The target is a cupin type-2 domain-containing protein from Alphaproteobacteria.

Target sequence (residues written without a prefix): MKVWKNGDTAGITPPNHFGGLTVLDVVPFSGSNFSVQVSKAPKGGGGELHHHDDWSQVFYMISGEMTFDTGKERFKLSAGQAVLFEPHDPHYTINEADEESTYLVITVKQ

Starting antibody Fv (heavy chain H:, light chain L:, each numbered sequentially): VH: EVQLVESGGGLVQPGRSLRLSCAASGFTFSSYSMNWVRQAPGKGLEWVSGIDYDGDFTSYADSVQGRFTISRDNGKNSLYLQMNSLRAEDTALYFCAKITYTKNGGISLGVWGQGTMVTVSS VL: QSELTQPRSVSGSPGQSVTISCTGSSSNTKLLYYVHWYQQHPGKAPKLLISGNDVRPSGVPDRFSGSKSGNTASLTISGLQAEDEADYYCQSLDFRSFTKVFGTGTDVTVL

Modelled complex:
Amino acid sequence: MKVWKNGDTAGITPPNHFGGLTVLDVVPFSGSNFSVQVSKAPKGGGGELHHHDDWSQVFYMISGEMTFDTGKERFKLSAGQAVLFEPHDPHYTINEADEESTYLVITVKQ
Amino acid sequence: EVQLVESGGGLVQPGRSLRLSCAASGFTFSSYSMNWVRQAPGKGLEWVSGIDYDGDFTSYADSVQGRFTISRDNGKNSLYLQMNSLRAEDTALYFCAKITYTKNGGISLGVWGQGTMVTVSS
Amino acid sequence: QSELTQPRSVSGSPGQSVTISCTGSSSNTKLLYYVHWYQQHPGKAPKLLISGNDVRPSGVPDRFSGSKSGNTASLTISGLQAEDEADYYCQSLDFRSFTKVFGTGTDVTVL
Repeated sequence: MKVWKNGDTAGITPPNHFGGLTVLDVVPFSGSNFSVQVSKAPKGGGGELHHHDDWSQVFYMISGEMTFDTGKERFKLSAGQAVLFEPHDPHYTINEADEESTYLVITVKQ
Repeated sequence: EVQLVESGGGLVQPGRSLRLSCAASGFTFSSYSMNWVRQAPGKGLEWVSGIDYDGDFTSYADSVQGRFTISRDNGKNSLYLQMNSLRAEDTALYFCAKITYTKNGGISLGVWGQGTMVTVSS
Repeated sequence: QSELTQPRSVSGSPGQSVTISCTGSSSNTKLLYYVHWYQQHPGKAPKLLISGNDVRPSGVPDRFSGSKSGNTASLTISGLQAEDEADYYCQSLDFRSFTKVFGTGTDVTVL
């Protein structure tokens, strides 16, 4: 059993993310079969287009909203809603709303 | 200060190849997406290609797809453009450009080099 | 063949305002989410003026402003000065293909 307390650690802005978005590693891969990150995005915060060859990712909204664009679709998610990106699913993310958004990113190796 | 210096331009015949380089300094090169933009003499700007921070995601304008290859070496702070099967319409000044983030999430081409001239002529 | 169309030229007298339009193809609804503007003087590299439709980077004079409405983005130069004589380009990311697109360019002349 391992315990992580994320309230005491500030997030960082990863490469290819912008607008003040921060990511906090809550459950790193080194300790589990998956990772869990908490992201906070102020207005204008987001991530550049990318995809993962070997990973599935779930975005689960805790509060606020985020806009997602996959090339084929563009949609918004808010609290309690989620999206699954499978390997090779491209996505671009941005918070277009005035309020900061908070969401989980759960990554599972295939 | 952020600097981008392109090199490798020159005069080449159609069907030949040329490799452009862009030396970067004054910022953490491995944290930023990079782009090539070209401008034919007396003409407008045309985006050519982009590459993400670690090189895993690349994109190309339709006009160069299959002929040009963008790459980067983060250990050498260098961006490259391999240009194969060159055509007369590839004649242009080629700029290296670094993205810039703004407070509202804009991802724009904020820093440009001086360009290197490529001339494709018989 | 650019999907972003600008007028070829615009002119104004010193102190006047000029507006440059950047209009997306009506068939591409994923072209004008975020529009950027660049200024280019003869023989020089382009310079970023406006990012994300309306954000002015540090060091850009406040006489430059950007806006977007519907399928058209606009750059306005208020209080036109001689040094504003240059070429101006809009640019966006086409979210259908995730490729960057420059507008056709506008030559601004100060009379």

Every structure and outcome here is computed, and none has been confirmed by experiment.

L:R96, in CDR-L3, only grazes G71. Does L:R96Q leave the starting design's affinity intact?

Result: No, predicted affinity drops, and the start remains the incumbent, our best design so far. The variant has no reliable pose, and so faint a contact does not explain the loss.

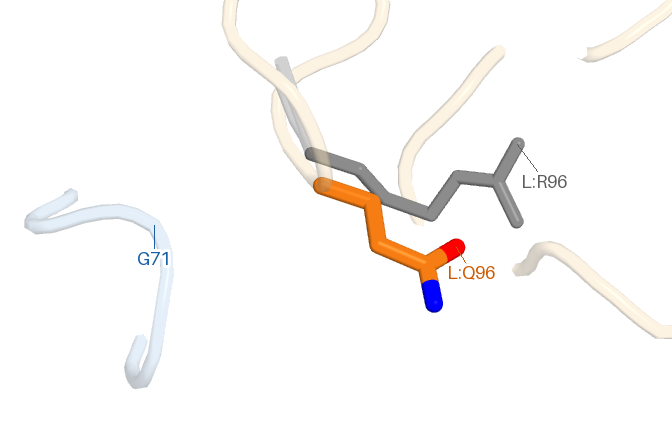
L:R96Q near G71, with the old side chain gray, the new one orange and the target blue. Here and below, any dashes link polar atoms that lie close in one sampled model; the text counts only contacts that most of the models share.

L:Y34, in CDR-L1, hydrogen-bonds to R74 and E96 and rests against Y92 and I94. Is L:Y34E bad news for binding?

Result: Yes, the prediction is very bad news, with no dependable placement of the antibody. Glutamate probably suffers from giving up the ring and bringing negative charge near E96.

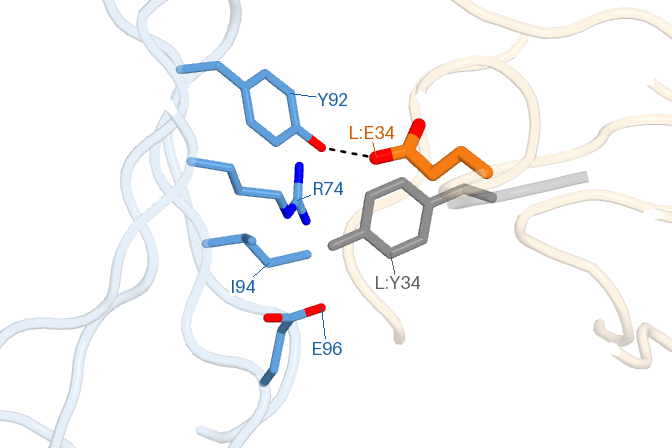
L:Y34E with R74, Y92, I94 and E96.

H:F57, in CDR-H2, lies against L49 and H51. What does H:F57Y do to the interaction?

Result: It loosens the modelled interaction and leaves the pose uncertain. The added hydroxyl may be hard to accommodate beside the nonpolar L49.

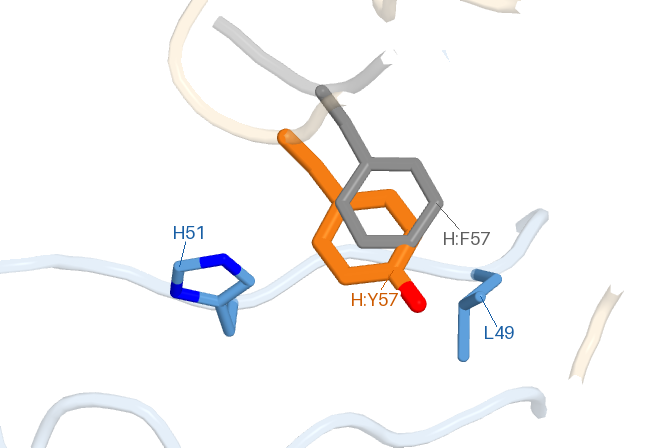
H:F57Y beside L49 and H51.

L:F98, in CDR-L3, covers L49, T70, G71 and Y92. Which way does L:F98V shift affinity?

Result: Downward; predicted affinity falls steeply, and no trustworthy pose emerges. This incumbent seems to depend on the ring's broad reach, which valine cannot match.

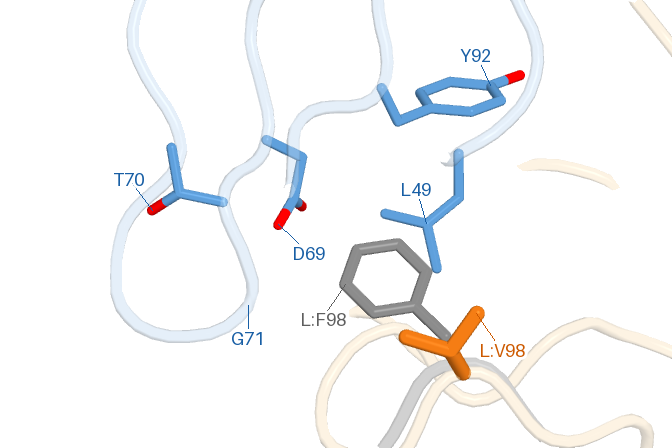
L:F98V laid onto the incumbent's pose, with L49, D69, T70, G71 and Y92.

Does L:F98N, which offers that same patch an amide, leave affinity intact?

Result: No, computed affinity drops sharply, again without a settled pose. Asparagine is small and polar, so it presumably cannot replace the ring's packing either.

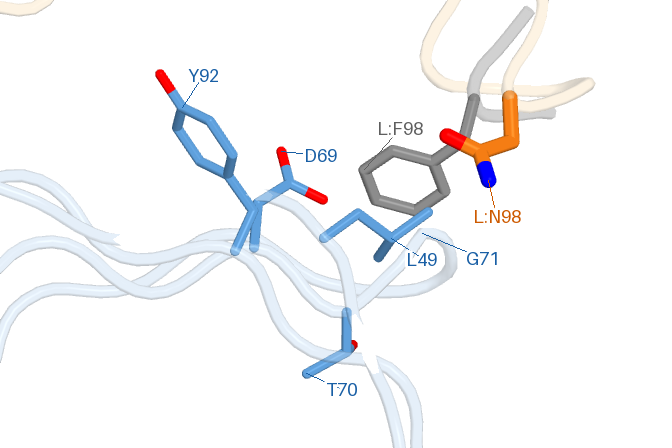
L:F98N overlaid on the incumbent's pose, with L49, D69, T70, G71 and Y92.

L:K30, in CDR-L1, forms a salt bridge with D69 and a hydrogen bond to the G71 backbone. Is L:K30V bad news?

Result: Yes, predicted binding is much weaker. The new contacts are uncertain, but valine has neither a charge nor a side-chain donor, so both links are probably lost.

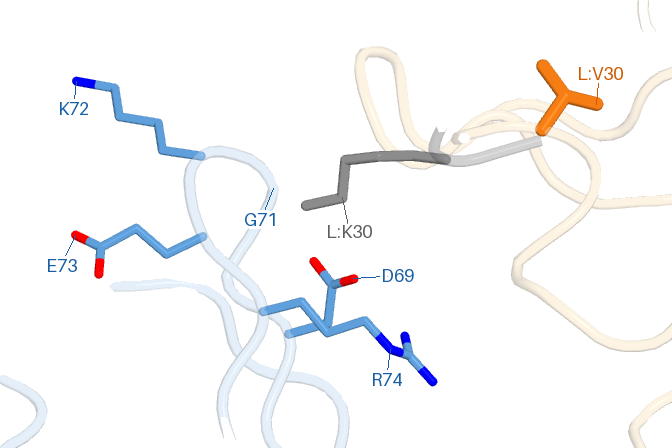
L:K30V laid onto the incumbent's pose, near D69, G71 and R74.

H:T102, in CDR-H3, makes no consistent contact with the target. What does H:T102N do to the interaction?

Result: It loosens the predicted interaction, and the antibody cannot be placed reliably. Contacts offer no explanation, though threonine might help shape the loop.

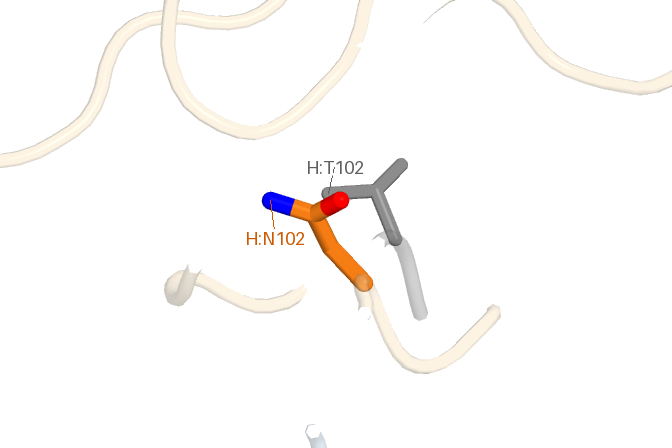
H:T102N, with no target residue close enough to draw.

H:S31, in CDR-H1, brushes P15 and N16. In which direction does H:S31W move affinity?

Result: Neither; predicted affinity is about the same, and the start is still the incumbent. Tryptophan settles against P14 and P15, while H:Y101 loses its packing against E48, so gain and loss may cancel.

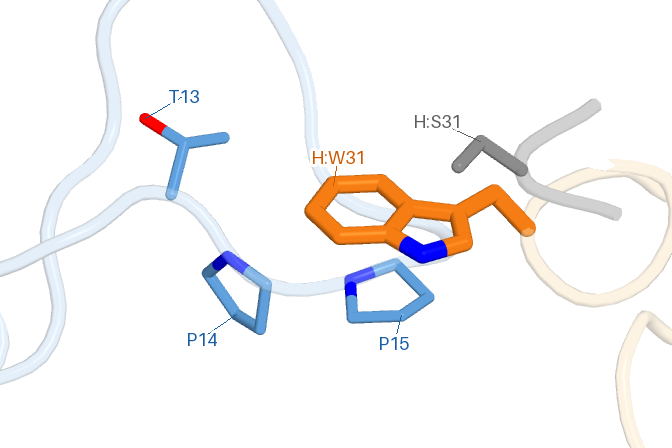
H:S31W beside T13, P14 and P15.

Return to L:R96 and its glancing contact with G71. Does L:R96H leave affinity intact?

Result: No, modelled affinity falls a long way, with no clear pose. Both replacements give up arginine's length and steady positive charge, which may matter in ways the contacts do not reveal.

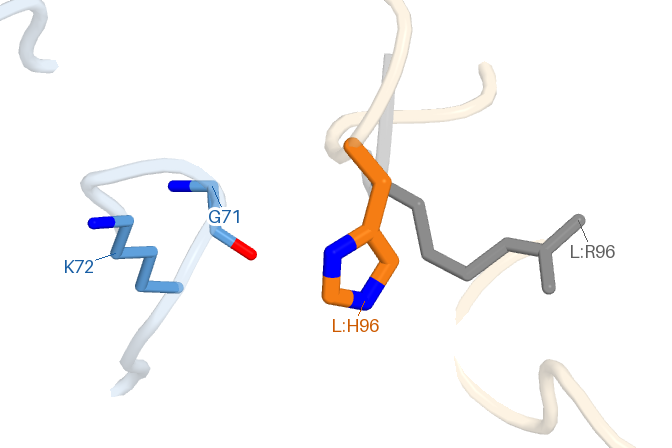
L:R96H overlaid on the incumbent's pose, near G71 and K72.

H:G105, in CDR-H3, skims F18, G44, Y92 and I94, while L:Y33, in CDR-L1, leans on R74. Is H:G105S together with L:Y33L bad news?

Result: Yes, expected binding is far weaker, and the pose is unresolved. Serine may crowd a close approach, or leucine may suit R74 less than a flat ring does; this design cannot separate the two.

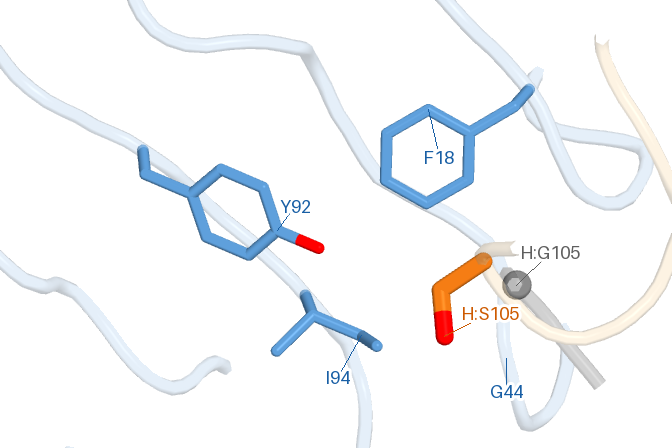
H:G105S among F18, G44, Y92 and I94.

H:S31 still lies lightly against P15 and N16. What does H:S31R do to the interaction?

Result: It tightens the predicted interaction, and this design becomes the incumbent. Arginine packs against P15 and hydrogen-bonds to the T13 backbone. Since tryptophan added packing without a net benefit, the hydrogen bond plausibly makes the difference.

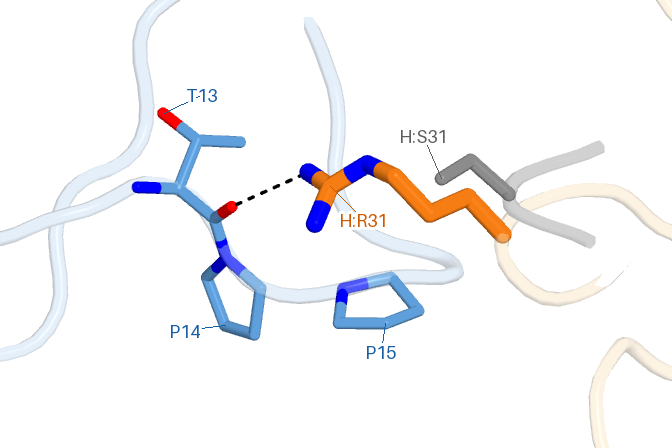
H:S31R beside T13, P14 and P15.

H:D54, in CDR-H2, has no lasting target contact, whereas L:K30 holds D69 and the G71 backbone. Which way does H:D54S with L:K30R shift affinity?

Result: Upward; predicted affinity rises, and both mutations join H:S31R in the incumbent. L:R30 keeps the same salt bridge and hydrogen bond, H:S54 gains no steady partner, and L:F98 loses a contact with P90. Arginine's geometry or the removal of a negative charge could help, but neither mutation can be credited alone.

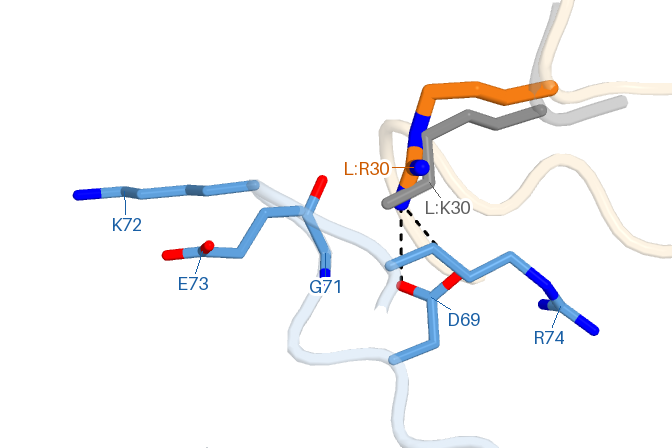
L:K30R near D69, G71 and R74.

Recall that L:Y34 hydrogen-bonds to R74 and E96 and sits against Y92 and I94. Does L:Y34F leave affinity intact?

Result: No, computed affinity actually increases, and the incumbent takes on this mutation too. Phenylalanine retains only the packing against I94. Together with the glutamate result, this suggests that the ring is what matters, and that the hydroxyl's bonds may not repay the cost of shedding water.

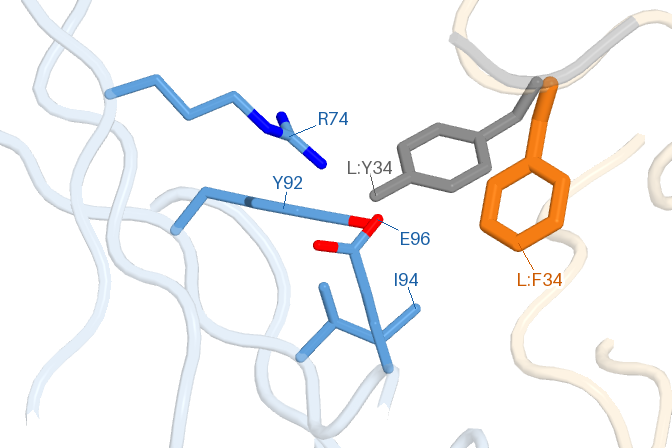
L:Y34F with R74, Y92, I94 and E96.

In this incumbent, L:F98 spans L49, D69, T70, G71 and Y92. Is L:F98V bad news here?

Result: No, neither good nor bad; predicted binding is about the same, and the incumbent keeps phenylalanine. Valine reaches only L49, which H:F57 no longer packs against. L:R30 gains packing against D69 and R74, though this brings it close to R74's positive charge. The mutations adopted since the start may let the interface absorb a change that was once very costly.

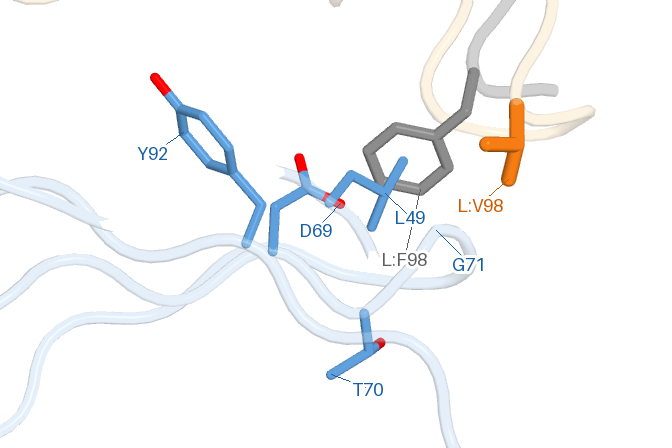
L:F98V with L49, D69, T70, G71 and Y92.

H:D56, in CDR-H2, just reaches H51, and L:Y33 rests on R74. What does H:D56G with L:Y33K do to the interaction?

Result: It greatly loosens the modelled interaction. H:G56 remains in faint contact with H51, while L:K33 forms a salt bridge with E96 but sits near the like-charged R74. L:F98 also trades Y92 for P90. Repulsion and lost aromatic packing are plausible causes, although a more flexible CDR-H2 could contribute.

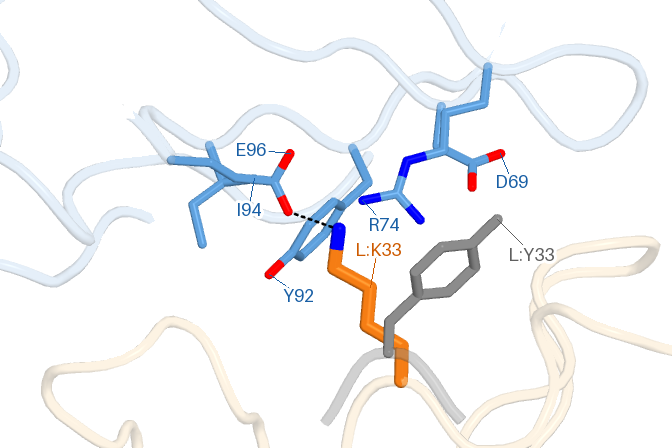
L:Y33K with D69, R74, Y92, I94 and E96.

H:S33, in CDR-H1, hydrogen-bonds to E48. In which direction does H:S33G shift affinity?

Result: Downward; predicted affinity drops heavily, leaving no reliable pose. Glycine removes the hydroxyl and frees the backbone, so it probably costs an anchor on E48.

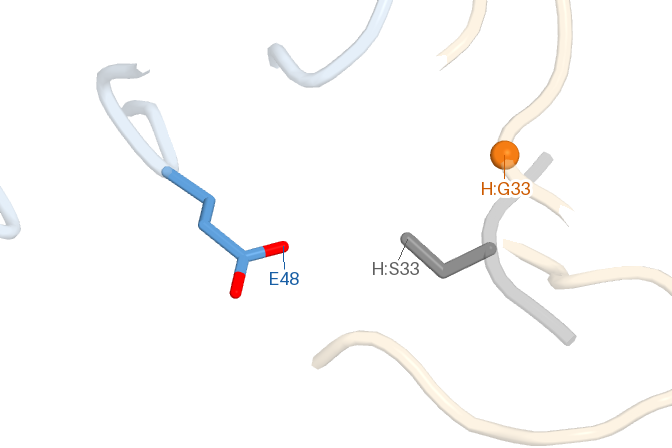
H:S33G beside E48.

The best design overall carries H:S31R, H:D54S, L:K30R and L:Y34F. It is predicted to bind far better than the start, with moderate confidence in the modelled interface.

Its sequence: VH: EVQLVESGGGLVQPGRSLRLSCAASGFTFSRYSMNWVRQAPGKGLEWVSGIDYSGDFTSYADSVQGRFTISRDNGKNSLYLQMNSLRAEDTALYFCAKITYTKNGGISLGVWGQGTMVTVSS VL: QSELTQPRSVSGSPGQSVTISCTGSSSNTRLLYFVHWYQQHPGKAPKLLISGNDVRPSGVPDRFSGSKSGNTASLTISGLQAEDEADYYCQSLDFRSFTKVFGTGTDVTVL

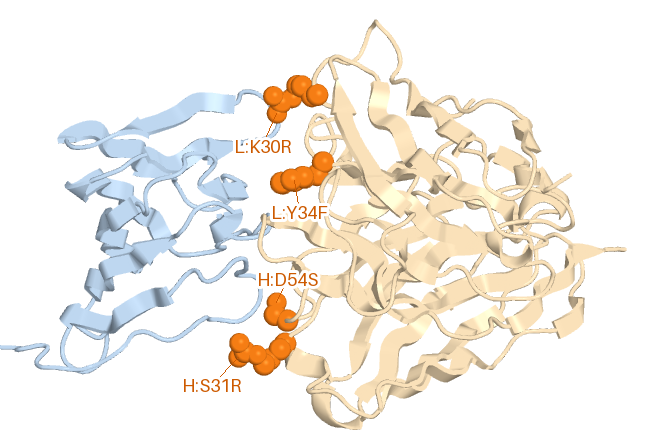
The whole final complex, with the target pale blue, the binder pale orange and the side chains that differ from the start as orange spheres.

So what does this target want from a binder? The predictions favor polar anchors on its acidic residues: a hydroxyl at H:33 for E48, and a long positive side chain at L:30 for D69 and the G71 backbone. At H:31 they favor arginine, which reaches the T13 backbone.

Around these anchors they favor aromatic rings, with phenylalanine at L:34 against I94, at H:57 against L49 and H51, and at L:98 across the patch around L49 and Y92. Valine is tolerated at L:98 only in the improved design. Tyrosine at L:33 appears to suit R74, although it was changed only alongside other mutations. H:Y53, H:Y101, H:I107 and L:F95 also carry the modelled interface, but their alternatives are untested.

The predictions argue against an acid at L:34, a hydroxyl on the ring at L:34 or H:57, and removing the polar group at L:30 or H:33. They also counsel care with L:R96, H:T102 and possibly H:G105, since a residue with little or no target contact can still be costly to replace.